Designing an antibody Fv against a phage tail assembly chaperone

The starting design is an antibody Fv that sits against a patch of helices and loops on a phage tail assembly chaperone protein (E, or 41 or 14) from bacteria. All structures and effects on binding here are computed predictions, with nothing measured in a laboratory.

The target, possibly one domain of the protein: MAYQIEVKQIKPFPVAEFEVTVSGKTQTTHIVSLEESYFKKLTEGRITAEKLVYLSFEFLLDREPNTSILKRFNLREINHYFPEYENEIVTMF

The starting design: VH: EVQLVESGGGVVQPGGSLRLSCAASGFSFRSSILSWIRQAPGKGLEWVSGIPRGSDKTYYRDSVKGRFTISRDNSRKTLYLQMNSLRAEDTAVYYCARNAIGSKDAPTLLYWGQGTTVTVSS VL: DIVMTQTPLSLPVTPGEPASISCRSNQDLLDSDGDNLLEWYLQKPGQSPRLLIYKASDRASGVPDRFSGSGAGTDFTLRISRVEAEDVGVYYCMQSLEYPPTFGQGTKVDIK

Modelled complex:
């Protein structure tokens, strides 16, 4: 299924928050939190936080429908469900 | 679409065994945290067992530990509950359930099957 | 194991009126991230349970906004702002802080 993903930062670091709107068969909106330390560990400054969140939703939506994703969660939790996430996401930068 | 379908319930005598199955589709099975929850007739919900994503760790409520074994077959996208040494108090509808993405170590139970009935009576 | 206690166990309601269900735990449900790991489920007659609320106050996808959750620590409330006939069933709270996850006893909501 093709999805349209829009990401908007709504709170600044050190724990940023992003509003993510996913449009597909059903539209869902998510609030994703991201600690600055996790962002820096994962990206090492190579991309923006908004881009990281965007790519992370591409990763998730390749594996899951948007309706299975909680409306509020922390980005670091993706690796708990998909142990390949941290290795794969860095290849998408 | 997400589906979870339990099977393998039936009538068995105390001390007997049954194996429940939960066939899954519509999500990444390999990455799922999967659980069995039961409900005795006229009673509330009771978590029975869980198996985390990509892990050999398994969790059980105390009353079934040593008698029940949870397992998964990722290639068949199927969750199992092997129930041995069954007792009358194990009589219940058994549900399989799957986590929501973004929940913590003990999962938020987003998807549930229709249930399969286990009756233990002499 | 964390013990979850619901009150009331039976709740007759009038359509159009508000309703509230209490859930208390014998341990603090606040995790290291500041989330209260308390969930609410509804089991309608003859159906499997359905997730309504997670993290004490966040609605699951597709859950009407007349359902709201509140509370922190050990004391939590599910509120239905205007009860509808389709809201009948048994409501369960569950903690998801640690294994084994544990449910409250359930609150049966019926129309008067």
């Amino acid at each position: 299924m093709a999805y349209q993903i829009e990401v908007k930062q709504i709170k600044p670091f050190p724990v940023a928050e992003f509003e993510v709107t996913v449009s597909g068969k059903t539209q869902t909106t998510h609030i994703v939190s991201l600690e600055e330390s996790y962002f820096k560990k994962l990206t090492e400054g190579r991309i923006t936080a908004e881009k990281l969140v965007y790519l992370s939703f591409e990763f998730l939506l390749d594996r899951e429908p948007n309706t299975s994703i909680l409306k509020r969660f922390n980005l670091r939790e993706i690796n708990h469900y998909f142990p390949e996430y941290e290795n794969e996401i860095v290849t998408m930068f | 679409e997400v589906q979870l379908v339990e099977s393998g319930g039936g009538v068995v005598q105390p001390g007997g065994s049954l194996r429940l199955s939960c066939a899954a589709s519509g999500f990444s099975f390999r990455s799922s945290i999967l659980s069995w929850i039961r409900q005795a007739p006229g009673k509330g919900l009771e978590w029975v067992s869980g198996i985390p994503r990509g892990s050999d760790k398994t969790y059980y409520r105390d009353s079934v530990k040593g008698r029940f074994t949870i397992s998964r077959d990722n290639s068949r996208k199927t969750l199992y509950l092997q129930m041995n040494s069954l007792r009358a108090e194990d009589t219940a509808v058994y549900y399989c359930a799957r986590n929501a993405i973004g929940s913590k170590d003990a999962p938020t139970l987003l998807y549930w099957g229709q249930g399969t009935t286990v009756t233990v009576s002499s | 194991d964390i013990v979850m206690t619901q009150t009331p166990l039976s709740l007759p309601v009038t359509p159009g009126e508000p309703a509230s269900i209490s859930c208390r735990s014998n341990q603090d449900l606040l995790d290291s991230d500041g989330d209260n790991l308390l969930e609410w489920y509804l089991q309608k007659p003859g159906q499997s349970p359905r997730l309504l609320i997670y993290k004490a106050s966040d609605r699951a996808s597709g859950v009407p906004d007349r359902f709201s959750g509140s509370g922190a620590g050990t004391d939590f409330t599910l509120r239905i702002s205007r009860v509808e006939a389709e809201d009948v069933g048994v409501y369960y709270c569950m903690q998801s802080l640690e294994y084994p996850p544990t449910f409250g006893q359930g609150t049966k909501v019926d129309i008067k």

Numbering runs sequentially along each chain, and binder residues are marked heavy or light. In CDR-H3, heavy Ile101 makes backbone hydrogen bonds with target Ser68 and Leu70, while heavy Arg98 and Lys104 form salt bridges with target Glu64 and Glu77. The other heavy loops reach target His80, Tyr81 and Phe82, and light Tyr54 rests on target Leu70.

Heavy Phe27 only grazes target Arg63 and Glu64, and heavy Gly102 skims target Leu70, Phe73, Glu77 and Tyr81. So if we introduce heavy F27I/G102L, does binding go down? No, predicted binding goes up, and both mutations are kept. Heavy Ile27 settles against target Glu64, and heavy Leu102 meets target Leu60, Phe73, Glu77, Ile78 and Tyr81. Leucine probably fills a largely hydrophobic pocket that glycine leaves empty, though either mutation could supply the gain.

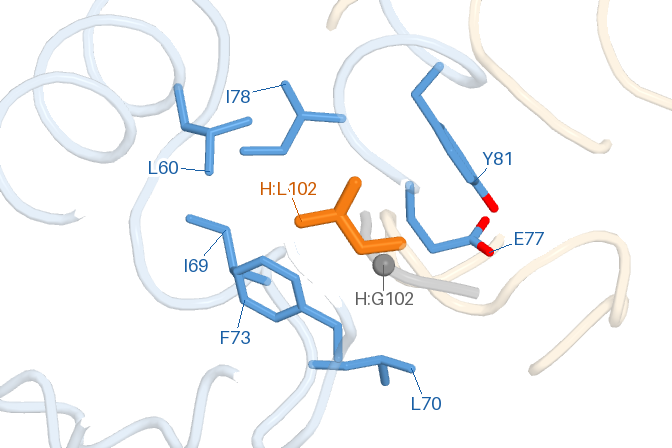
Heavy G102L, with the old residue gray, the new one orange, and target residues including Leu60, Phe73 and Ile78 blue. Only one of the repeated predictions is pictured each time, with dashes for its possible hydrogen bonds; the text counts only contacts that most of the models share.

Heavy Leu102 now occupies that pocket, and heavy Tyr111 lies against target Ser68, hydrogen bonding to its backbone. What does heavy L102I/Y111D do to affinity? It reduces predicted affinity, so the pair is dropped. Heavy Ile102 misses target Leu60, and heavy Asp111 hardly reaches target Ser68. A poorer pocket fit, the missing ring or both may be responsible.

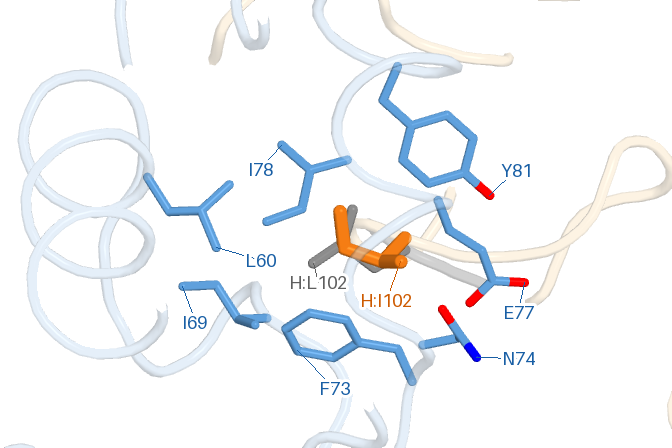
Heavy L102I with target Leu60, Phe73, Ile78 and Tyr81.

Heavy Arg98 pairs with target Glu64, while heavy Leu102 spans the pocket from target Leu60 to Tyr81. How does heavy R98Y/L102V bind compared with the best design so far? It is predicted to bind far more weakly and is set aside. Heavy Tyr98 touches target Ser68 but trades the salt bridge for a hydrogen bond, and heavy Val102 loses target Tyr81. Removing a charge pair and shrinking the pocket residue could both hurt.

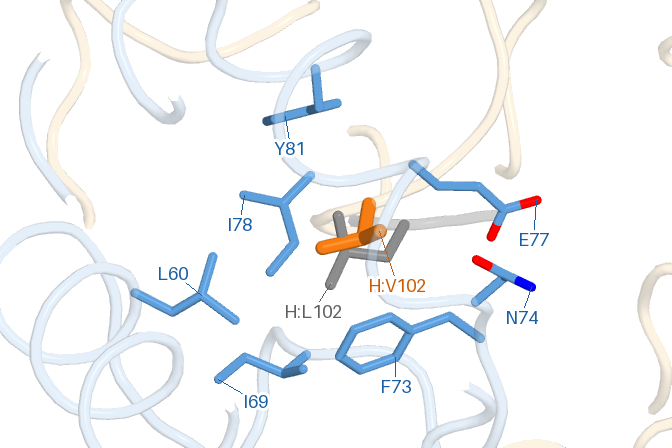
Heavy L102V among target Leu60, Phe73, Ile78 and Tyr81.

Heavy Arg53 lies against target His80 and Tyr81, hydrogen bonding to the histidine, and heavy Tyr111 holds target Ser68. If we make heavy R53Y/Y111R, does binding fall? Yes, predicted binding drops sharply, and neither mutation stays. The model cannot place this variant reliably, so there are no contacts to interpret.

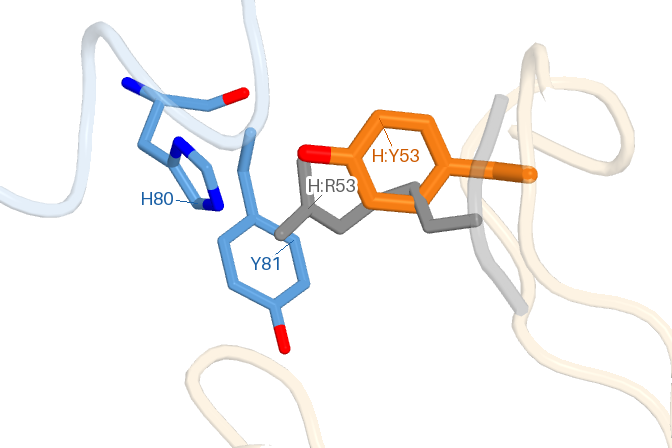
Heavy R53Y, laid onto the earlier design's pose, beside target His80 and Tyr81.

Heavy Ser31 and Ser103 both hydrogen bond to target Tyr81, and they touch target Phe82 and Leu70 respectively. What happens to affinity with heavy S31K/S103G? Computed affinity falls, and the serines remain. Heavy Lys31 still touches target Phe82, but heavy Gly103 makes little contact, and neither bonds to target Tyr81. New hydrogen bonds elsewhere apparently fail to compensate.

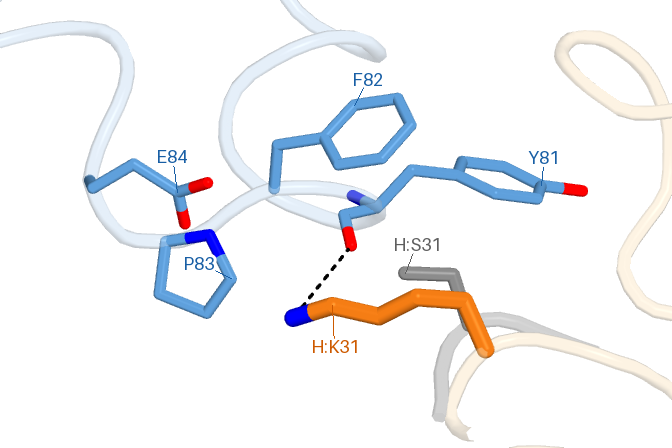
Heavy S31K near target Tyr81, Phe82, Pro83 and Glu84.

Heavy Leu110 leans on target Ser68. How does heavy L110S compare with the best design so far? Its modelled binding is much weaker, so leucine stays. Heavy Ser110 has no lasting target contact, and light Tyr54 loses its hydrogen bond to target Lys71. Such a large cost for a modest contact suggests that leucine also supports the loop's shape.

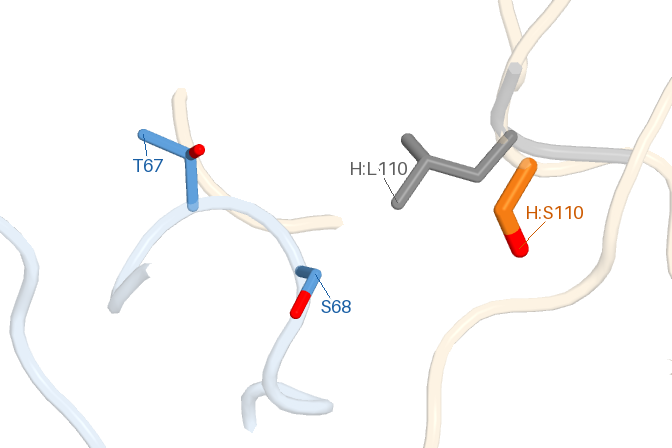
Heavy L110S beside target Thr67 and Ser68.

Heavy Ser31 meets target Tyr81 and Phe82, and heavy Leu110 meets target Ser68. If we introduce heavy S31L/L110G, does binding go down? Yes, it falls steeply in the prediction, and the pair is discarded. No dependable pose emerges to explain this, although the result agrees with the previous cost of removing heavy Leu110.

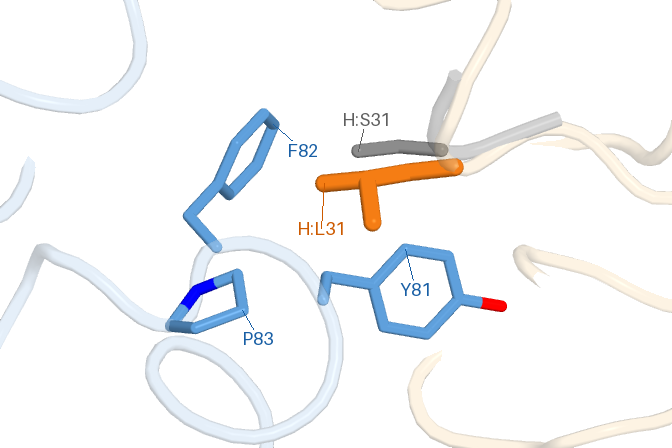
Heavy S31L, laid onto the earlier design's pose, with target Tyr81, Phe82 and Pro83.

Heavy Ala100 touches target Leu70. What does heavy A100I do to affinity? It raises predicted affinity, and the mutation is carried forward. Heavy Ile100 keeps the same partner, and heavy Lys104 regains its packing against target Glu77. The larger, branched side chain probably buries more hydrophobic surface and may steady the loop.

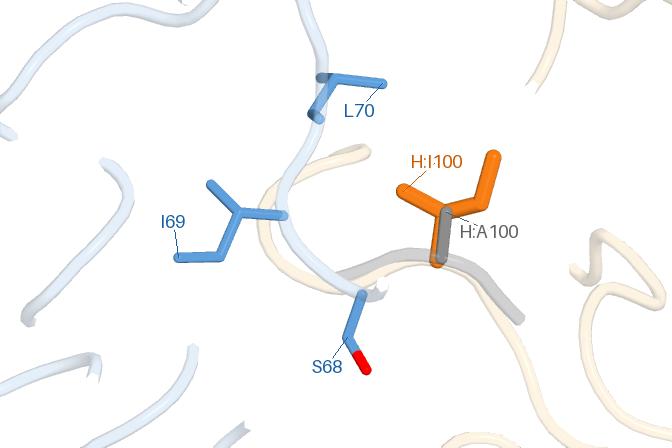
Heavy A100I with target Ser68, Ile69 and Leu70.

Heavy Ile27 rests on target Glu64, and heavy Ile100 on target Leu70. How does heavy I27F/I100L bind relative to this new best? It is expected to bind far more weakly, so both isoleucines stay. Heavy Phe27 again only brushes the target, while heavy Leu100 adds target Ser68. Heavy Ser28 and Ser31 lose contacts with target Phe82 and Tyr81 respectively, so CDR-H1 may sit less well, though we cannot assign that to one mutation.

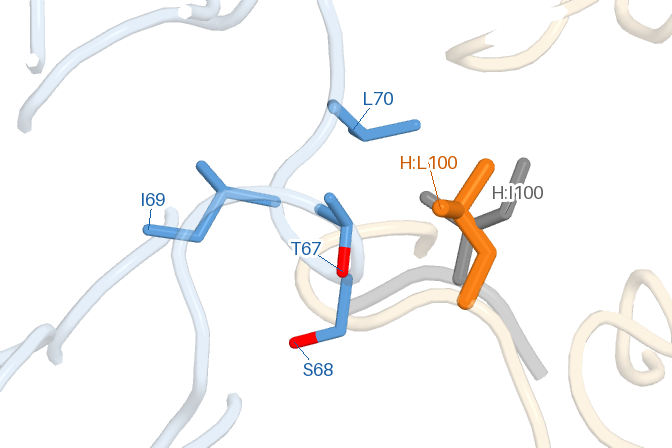
Heavy I100L alongside target Thr67, Ser68, Ile69 and Leu70.

Heavy Lys104 lies against target Glu77 and bonds through its backbone to target Tyr81, while heavy Leu110 now just grazes target Thr67 and Ser68. With heavy K104F/L110N, does binding decline? Yes, predicted binding drops a long way, and the pair is rejected. Heavy Phe104 keeps the packing without the hydrogen bond, and heavy Asn110 makes only faint contact. Losing a positive charge beside glutamate may hurt, as may replacing leucine with a polar residue.

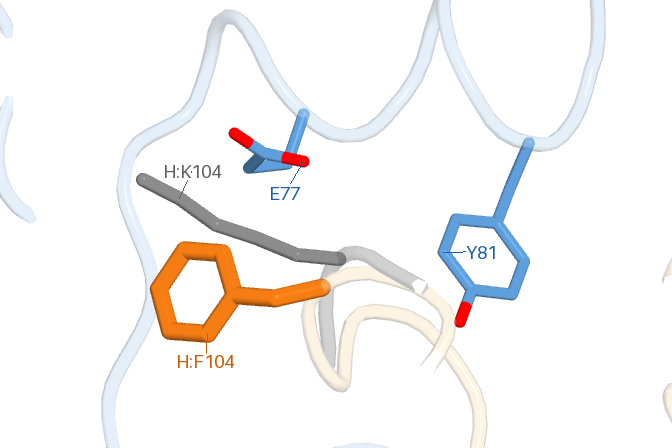
Heavy K104F next to target Glu77 and Tyr81.

Heavy Leu102 sits in the pocket by target Phe73, and heavy Leu110 skims target Thr67 and Ser68. What does heavy L102F/L110Y do to affinity? It greatly reduces computed affinity, so both leucines remain. Yet heavy Phe102 adds target Ile69 and Leu70, and heavy Tyr110 hydrogen bonds to target Thr67. Why would that not help? Heavy Ile27, Ile101 and Ser103 each lose packing, so the rings may displace other parts of the interface.

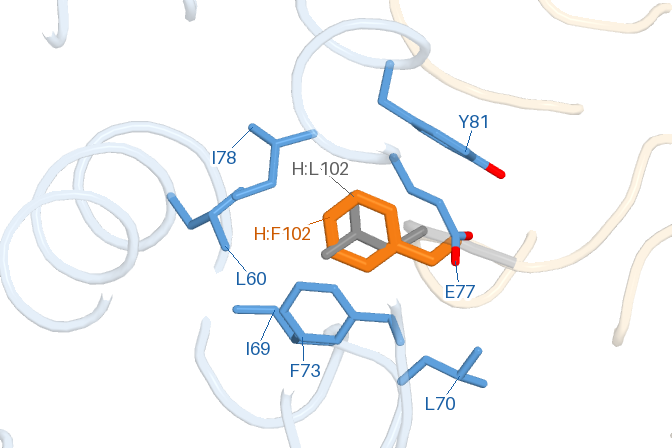
Heavy L102F among target Leu60, Ile69, Leu70, Phe73 and Tyr81.

Heavy Ile101 contacts target Glu64, Ser68, Ile69, Tyr81 and Phe82, besides making its backbone hydrogen bonds. How does heavy I101P compare with the best design so far? It binds much more weakly in the model and is not kept. Heavy Pro101 loses target Ile69 and Phe82, along with the bonds to target Ser68 and Leu70. Proline has no amide hydrogen and restricts the backbone, which likely breaks that pairing.

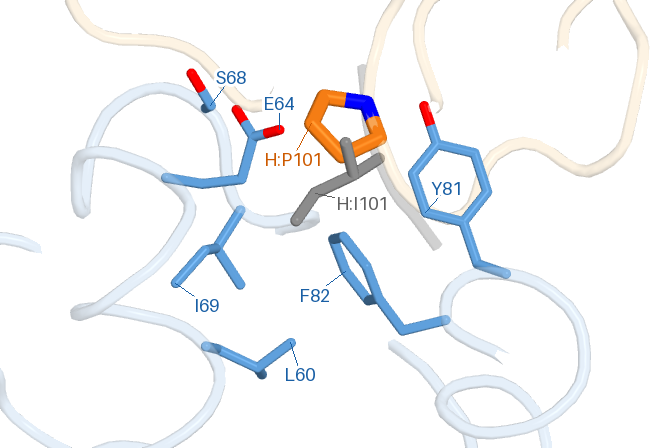
Heavy I101P with target Glu64, Ser68, Ile69, Tyr81 and Phe82.

Heavy Ile27 presses on target Glu64, and heavy Leu110 lightly touches target Thr67 and Ser68. If we make heavy I27P/L110Y, does binding go down? Yes, predicted binding falls sharply, and neither mutation is adopted. Heavy Pro27 shifts to target Pro65, while heavy Tyr110 scarcely reaches target Leu70. Heavy Ser28 loses its packing on target Phe82, so proline may distort CDR-H1, though the tyrosine could also be responsible.

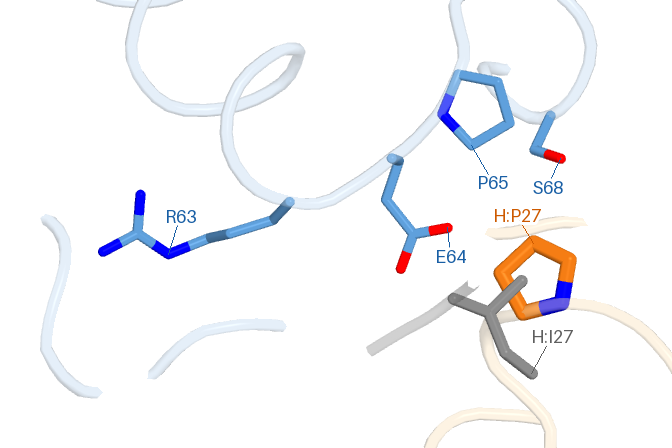
Heavy I27P near target Arg63, Glu64 and Pro65.

Neither heavy Ser55 nor light Leu30 makes a stable target contact. What does heavy S55D/light L30E do to affinity? It leaves predicted affinity about where it is, and the best design so far stands. Heavy Arg53 gains a hydrogen bond to target His80, but neither new acid engages the target, which probably explains the tolerance.

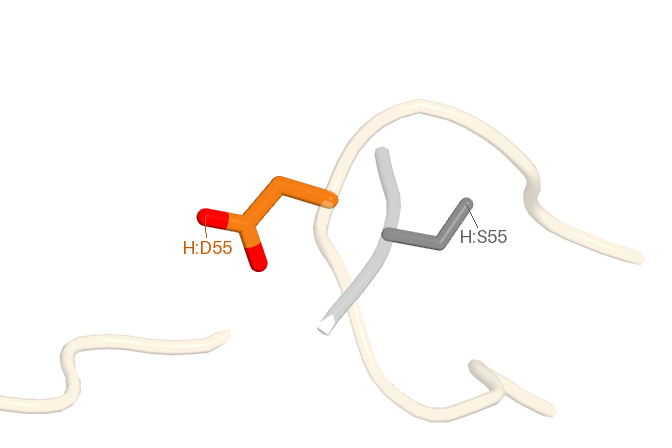
Heavy S55D, with no target residue close enough to draw.

Heavy Ser103 touches target Leu70 and bonds through its backbone to target Tyr81, while light Pro101 has no regular target partner. How does heavy S103A/light P101L bind compared with the best design so far? It is predicted to bind more tightly, and both mutations are kept. Heavy Ala103 retains the packing without the hydrogen bond, light Leu101 still lacks a target partner, and heavy Ser28 gains a backbone bond to target Arg63. Alanine may preserve a contact that glycine could not, but the contacts do not establish which mutation helps.

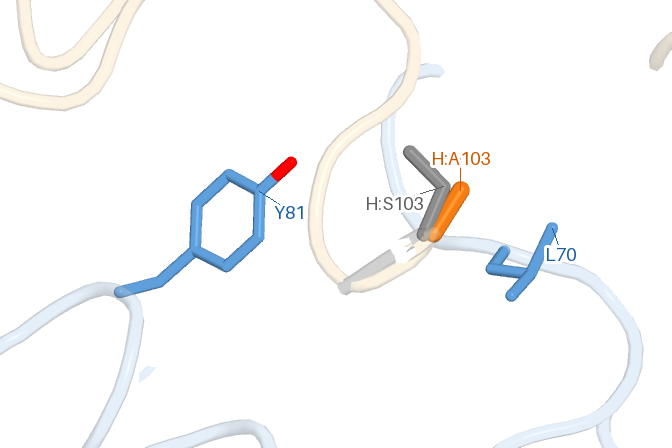
Heavy S103A beside target Leu70 and Tyr81.

The overall best design carries heavy F27I/A100I/G102L/S103A and light P101L. It is predicted to bind far better than the start, with a confidently modelled interface.

Its sequence: VH: EVQLVESGGGVVQPGGSLRLSCAASGISFRSSILSWIRQAPGKGLEWVSGIPRGSDKTYYRDSVKGRFTISRDNSRKTLYLQMNSLRAEDTAVYYCARNIILAKDAPTLLYWGQGTTVTVSS VL: DIVMTQTPLSLPVTPGEPASISCRSNQDLLDSDGDNLLEWYLQKPGQSPRLLIYKASDRASGVPDRFSGSGAGTDFTLRISRVEAEDVGVYYCMQSLEYPLTFGQGTKVDIK

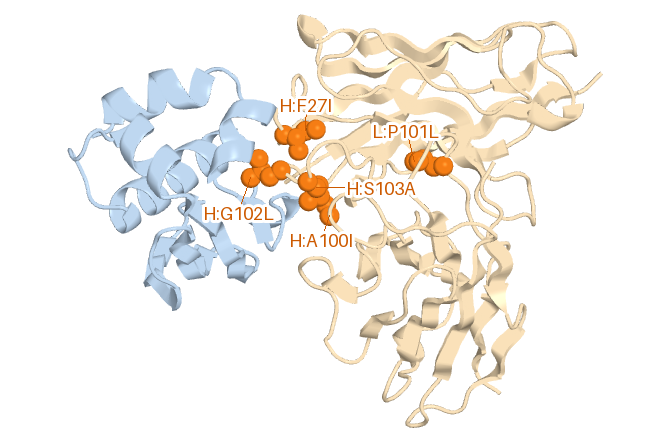
The final complex, with the target pale blue, the binder pale orange and the side chains that differ from the start as orange spheres.

So what does this target want from a binder? The predictions favor an aliphatic stretch in CDR-H3: heavy Ile100 and a small Ala103 against target Leu70, heavy Ile101 pairing with the target backbone, and heavy Leu102 in the pocket lined by target Leu60, Phe73, Ile78 and Tyr81. Around it, they favor heavy Ile27 and a positive Arg98 at target Glu64, heavy Lys104 at target Glu77, hydrogen bonding from heavy Ser31 and Arg53 to target Tyr81 and His80, and heavy Leu110 and Tyr111 at target Ser68. The evidence is cleanest at heavy positions 100, 101 and 110, where mutations were tried alone.

The predictions argue against proline at heavy 101 and serine at heavy 110. Less certainly, since those mutations came in pairs, they also disfavor the other replacements tried for heavy Leu110, beta-branched or aromatic residues at heavy 102, and the loss of positive charges facing the target's glutamates.